Engineer: The target is YloU, a putative alkaline shock family protein from Nonomuraea: MTLPAHGVLIPAQRIPAEQRGRTRIEDRVVSSIALQAANEVEQVREVLHRRSPAARVDGDLTTIRVDVALDYPAPVRTIASEIRNHVARRVLELTGLEVAQVDVRVTSLEVRS

The starting design is a 73-residue minibinder: GEGEIDEEELQELLNSAPPNVRKVLESGIKNMPSFNEETGATLMQMLIKIGVSVDDLDYYQEKIPKLVARAQQ

Here is the predicted structure of the unmutated complex.
């Protein structure tokens, strides 16, 4: 196997050296992961998009807010707990970021059709 | 039946609820005398809009059918 043939894109840092301490994951990326993870939970009918990003990464601290519509009737406390756990786990798995808090808001309960 | 709330329990529920929640519950009793999934969901939506927390929604979801059943007597 010929390794010197790395003509493919090497993840070279285009950021000037004085700005590279480490690559930070943008709030928008973490938010996208969090919203997708919330949507994967059973009985979540819809994950709502807020005006502000769902996630805020501030140094080592990551906090997340998600708004969801659920089925009616539903075990709201249990589903909210499942959302919190699943979102935190998926963010950790995909980004390495530990999540300090996931704030789940239920915005509506809707009858299944 | 056994799901019906008696008058003492009803007054306890209404008196212990925050004023804004009490108003919603009383409105439901007066304006939605029959319970079905749609009237239950409507009342729950009103509670959500006034800020009832995730922790309390399950409690009210359980109590609403009993409130409606009592109001029909």

Where does it sit?

Analyst: Its helices 3 and 4 meet two target segments: a loop and helix spanning Tyr72 to Arg77, and a partly strand-forming stretch from Val106 to Val111. All structures and binding effects here are computed, not measured.

Engineer: Binder Leu57, in helix 4, rests against target Val76. Would p.Leu57Val make the binder better?

Analyst: Probably not; it looks worse. No reliable pose emerges, but the shorter valine may leave a gap beside Val76. The starting design remains the reference, our best so far, until a candidate beats it.

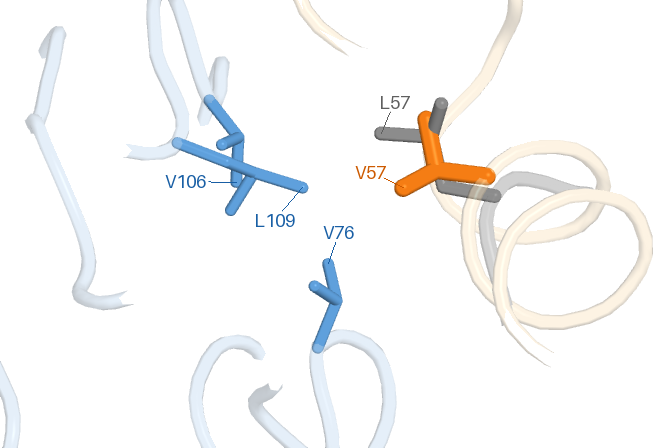
Replacement p.Leu57Val, with the old side chain gray, the new one orange, and target Val76, Val106 and Leu109 blue. Each close-up shows one of several predicted models, with close polar atoms joined by dashes; the description keeps to bonds found in a majority of the models.

Engineer: Binder Asp58 touches target Pro75 and Val76 and hydrogen-bonds to the backbone of Val76 and Arg77. Does p.Asp58Thr improve on the reference?

Analyst: No, predicted binding declines sharply, and the pose is uncertain. Aspartate probably caps the exposed backbone amides where the target helix begins, a job neutral threonine would do less well.

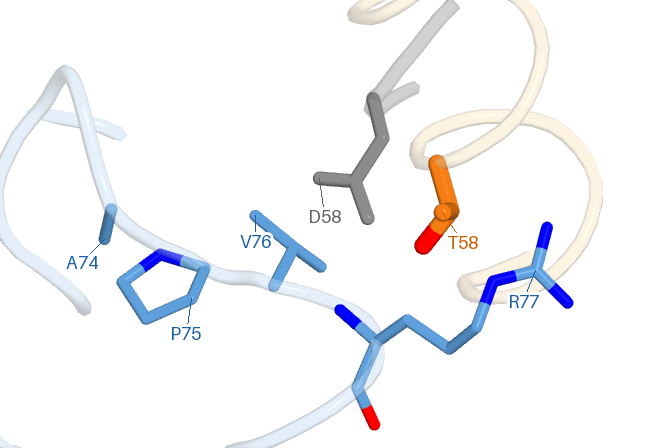
Replacement p.Asp58Thr beside target Ala74, Pro75, Val76 and Arg77.

Engineer: In helix 3, binder Ala41 lies against target Tyr72. After p.Ala41Met, does it bind more or less avidly?

Analyst: Less avidly, the prediction suggests. The new contacts are unclear, but the space against the ring may be too shallow for methionine.

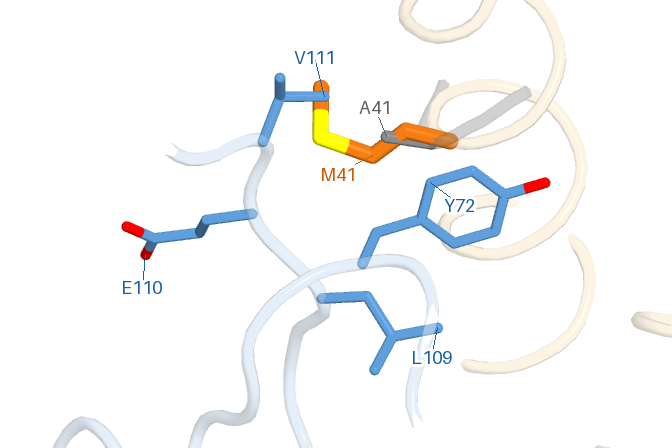
Replacement p.Ala41Met near target Tyr72, Leu109 and Val111.

Engineer: Binder Glu37 contacts target Tyr72 and Val111, while binder Asp55 makes a salt bridge and a backbone hydrogen bond with target Arg77. Do p.Glu37Val and p.Asp55Tyr together make the association less stable?

Analyst: Yes, it is predicted to be less stable, with no dependable pose. Removing both carboxylates could disturb packing or charge pairing, but neither replacement can be blamed alone.

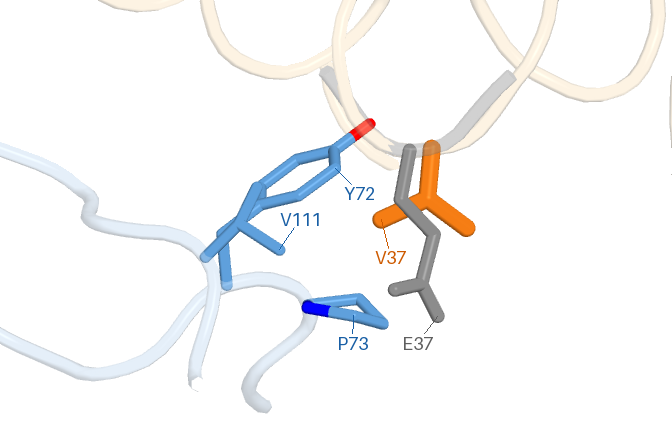
Replacement p.Glu37Val near target Tyr72, Pro73 and Val111.

Engineer: Back to binder Asp58, which holds the target backbone at Val76 and Arg77. Would p.Asp58Leu make the binder better?

Analyst: Probably not; it looks far worse and cannot be placed reliably. Leucine has a similar branched shape, but its side chain cannot accept hydrogen bonds, which again points to the carboxylate.

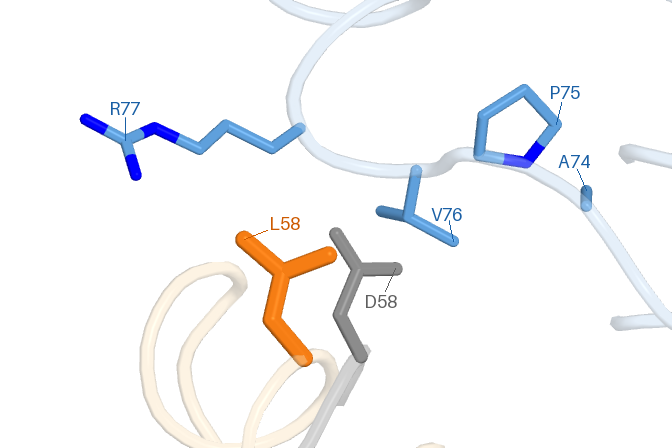
Replacement p.Asp58Leu beside target Ala74, Pro75, Val76 and Arg77.

Engineer: Binder Glu38, in helix 3, only grazes target Val111. Compared with the reference, does p.Glu38Asp improve binding?

Analyst: No, predicted binding is on a par. Aspartate keeps the charge and the glancing contact. Binder Ile48 loses its contact with target Val106, at no evident cost.

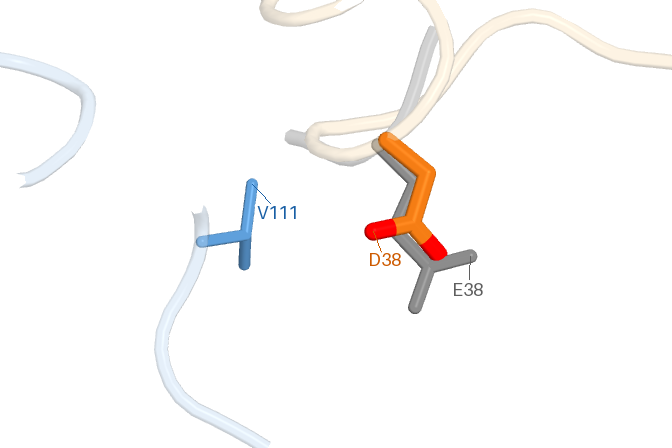
Replacement p.Glu38Asp near target Val111.

Engineer: Binder Val54, in helix 4, nestles against target Val76 and Val106. After p.Val54Glu, is binding more or less avid?

Analyst: More avid, as modelled, so this becomes the reference. Glu54 lies along target Val76 and Arg77 and forms a salt bridge with Arg84. Its methylenes probably preserve some nonpolar packing while its tip reaches a complementary charge.

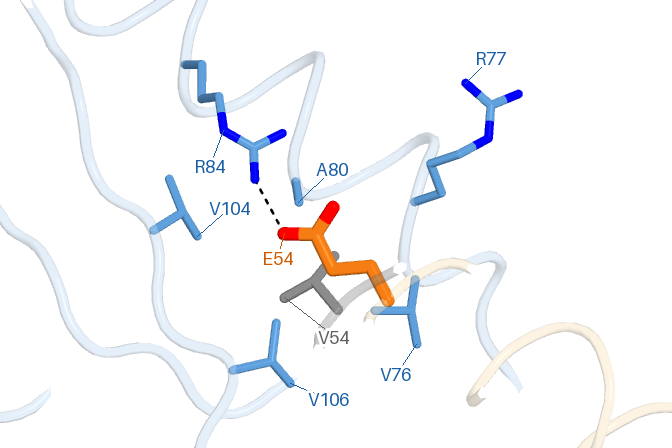
Replacement p.Val54Glu among target Val76, Arg77, Arg84 and Val106.

Engineer: Binder Glu38 now leans on target Val111. Does p.Glu38Lys make the association less stable?

Analyst: No, computed stability is about the same. Lysine only brushes Val111, and tolerance of a charge reversal suggests a peripheral position.

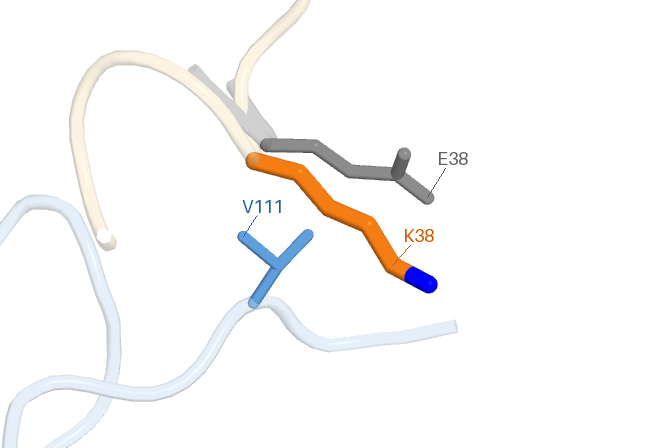
Replacement p.Glu38Lys near target Val111.

Engineer: Binder Phe35, in a loop, skims target Tyr72, and binder Glu54 engages target Val76, Arg77 and Arg84. Would p.Phe35Leu with p.Glu54Val make the binder better?

Analyst: Probably not; it looks much worse. Leu35 has no lasting target contact, and Val54 keeps only Val76. Binder Asp55 gains a backbone hydrogen bond to target Arg77, while binder Asp58 loses target Pro75. The missing Arg84 salt bridge likely matters, though losing the phenylalanine may contribute too.

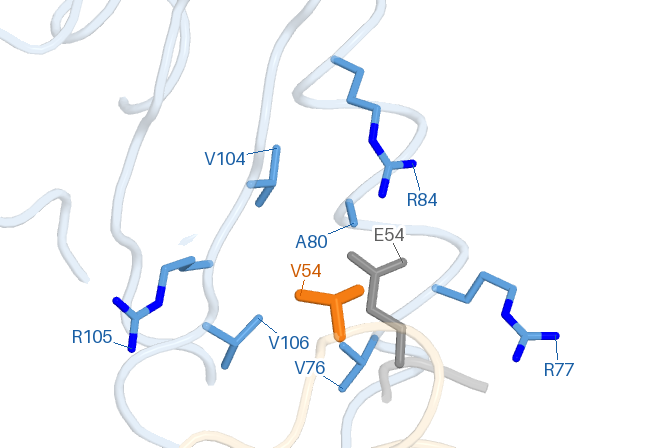
Replacement p.Glu54Val among target Val76, Arg77, Arg84 and Val106.

Engineer: Binder Gln45, in helix 3, touches target Ser108 and hydrogen-bonds to the Thr107 backbone. Does p.Gln45Asn bind better than the reference?

Analyst: Yes, predicted binding improves, and the replacement is carried forward. Asn45 keeps Ser108 and bonds instead to the backbone of target Leu109, which binder Ile48 now contacts too. The shorter amide may let the helix settle closer to the strand.

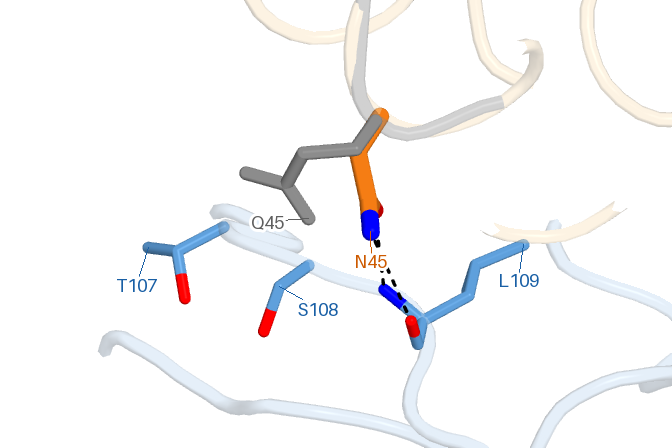
Replacement p.Gln45Asn beside target Thr107, Ser108 and Leu109.

Engineer: In this reference, binder Glu38 scarcely reaches target Val111. After p.Glu38Asp here, is binding more or less avid?

Analyst: Apparently neither; predicted binding is unchanged. Aspartate's contact is just as faint, so length seems unimportant here.

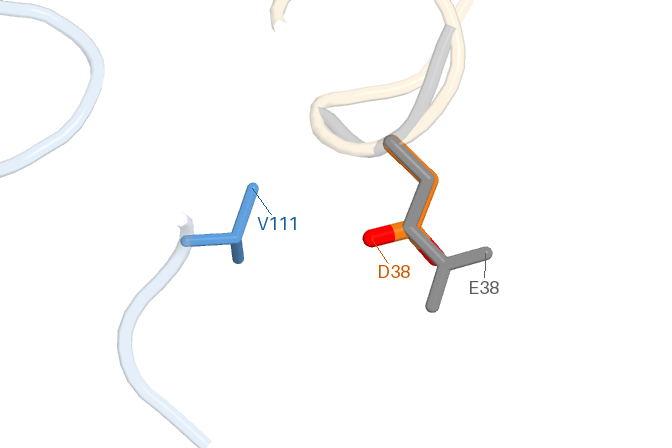
Replacement p.Glu38Asp alongside target Val111.

Engineer: Binder Leu57 now makes only light contact with target Val76. Does p.Leu57Arg make the association less stable?

Analyst: Yes, far less stable in the prediction. Arginine hydrogen-bonds to the backbone of target Val106, but binder Ile48 loses its packing there. That bond probably cannot repay crowding a long, charged side chain into a nonpolar patch.

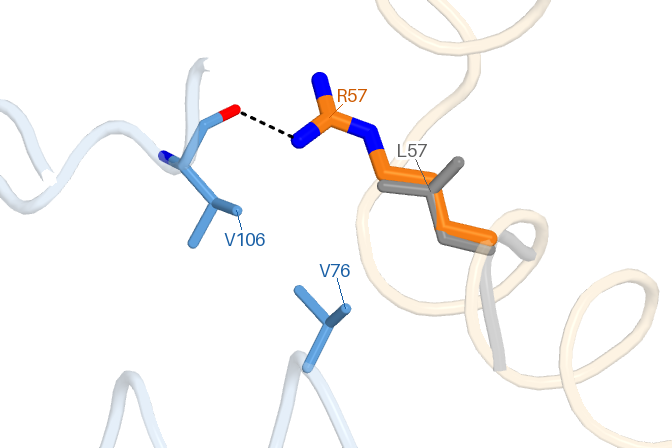
Replacement p.Leu57Arg near target Val76 and Val106.

Engineer: Would p.Leu57Trp, replacing that same leucine at the fringe of target Val76, make the binder better?

Analyst: Probably not; it looks far worse. Tryptophan presses on target Val76 and Val106, binder Asp55 gains a backbone hydrogen bond to target Arg77, and binder Gln61 reaches target Leu109. However, binder Ile48 loses target Val106, Thr107 and Leu109, so the bulky ring may wedge helix 3 away.

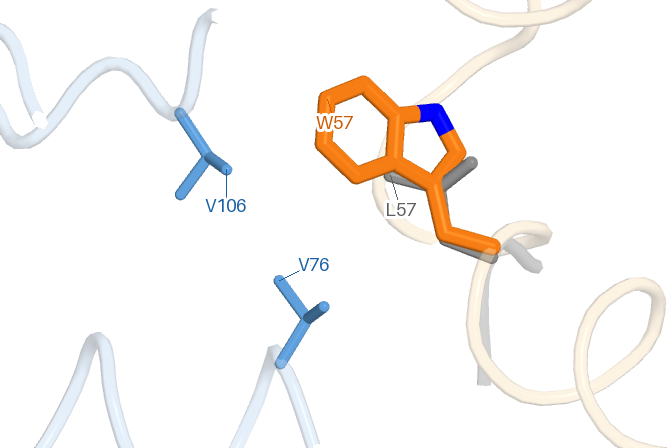
Replacement p.Leu57Trp near target Val76 and Val106.

Engineer: Binder Asp55, early in helix 4, forms a salt bridge with target Arg77. Does p.Asp55Pro improve on the reference?

Analyst: No, computed binding is on a par, so aspartate stays. Proline rests against Arg77, perhaps offsetting the lost charge pair, and helices often tolerate it in their first turn.

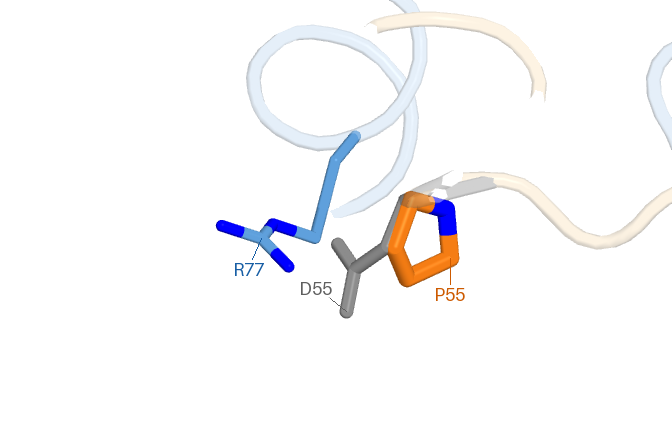
Replacement p.Asp55Pro beside target Arg77.

Engineer: Binder Pro18 sits in a loop, with no persistent target contact. After p.Pro18Thr, is binding more or less avid?

Analyst: More avid, by prediction, making this candidate the reference. Threonine has no regular contact either, so the interface does not explain the gain.

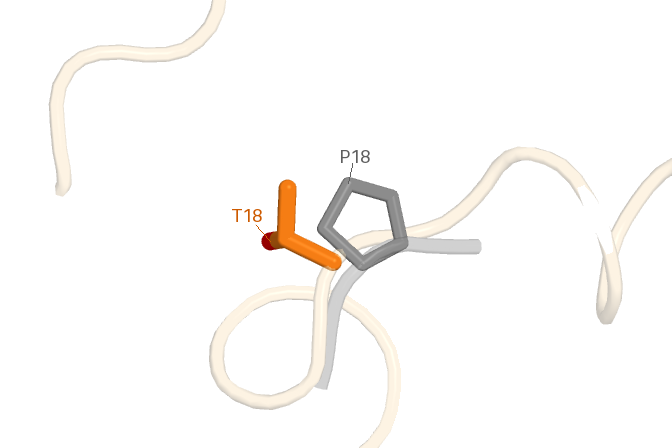
Replacement p.Pro18Thr, with no target residue close enough to draw.

Engineer: Binder Asn45 touches target Ser108 and bonds to the Leu109 backbone. Does reverting it with p.Asn45Gln make the association less stable?

Analyst: Yes, modelled stability falls. Glutamine keeps Ser108 but loses the hydrogen bond. Binder Ile48 loses target Leu109, although binder Glu38 gains packing against target Val111. This supports the idea that the shorter amide fits the strand better.

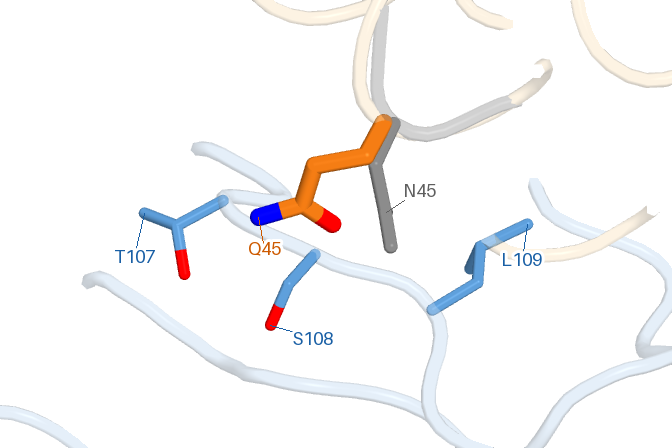
Replacement p.Asn45Gln beside target Thr107, Ser108 and Leu109.

Engineer: Neither binder Thr39, in helix 3, nor Pro65, in helix 4, consistently touches the target. Would p.Thr39Ala with p.Pro65Val make the binder better?

Analyst: Probably, yes, and both are kept. Val65 meets target Pro73, while Ala39 stays off the interface. The added packing may help, as may steadier helices, but the two effects cannot be separated.

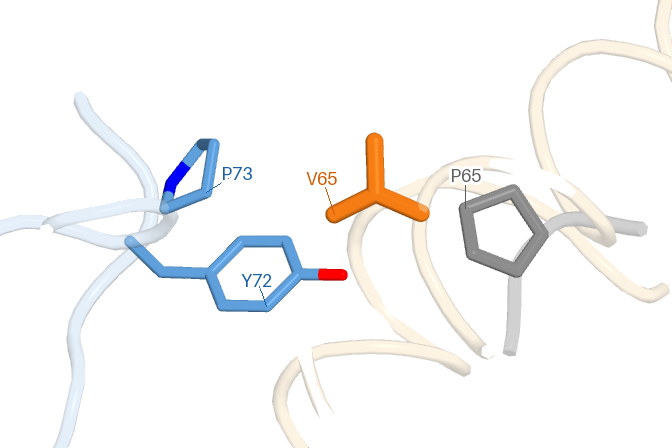
Replacement p.Pro65Val near target Tyr72 and Pro73, with the old binder laid onto the new pose.

Engineer: Which design is best overall?

Analyst: The one carrying p.Pro18Thr, p.Thr39Ala, p.Gln45Asn, p.Val54Glu and p.Pro65Val. It is predicted to bind far better than the start, with a confidently modelled interface: GEGEIDEEELQELLNSATPNVRKVLESGIKNMPSFNEEAGATLMNMLIKIGVSEDDLDYYQEKIVKLVARAQQ

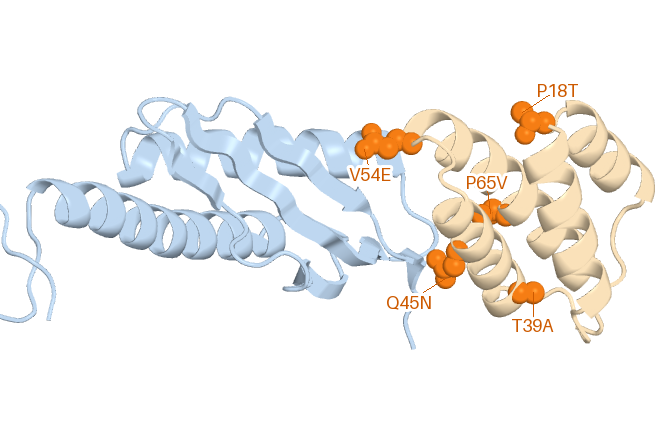
The final complex, with the target pale blue, the binder pale orange, and side chains that differ from the start as orange spheres.

Engineer: What does this target want from a binder?

Analyst: The predictions favor well-placed polar groups: binder Asp58 against the target backbone at Val76 and Arg77, the short amide of Asn45 against the backbone of target Leu109, and Glu54 reaching target Arg84.

They also favor snug packing. Binder Ala41 offers a small side chain to target Tyr72, and binder Leu57 beats the smaller, larger and charged alternatives tried. Binder Glu37, Met44, Gln61 and Val65 cover the target's Tyr72 loop, and binder Ile48 covers target Val106 to Leu109, though none of these is varied alone. Binder positions 38 and 55 look more forgiving, and Thr18 helps for reasons unknown.

The predictions argue against removing the binder's carboxylate at 58, lengthening the side chain at 41 or 45, or adding bulk at 57, where new contacts appear to come at the expense of Ile48's packing.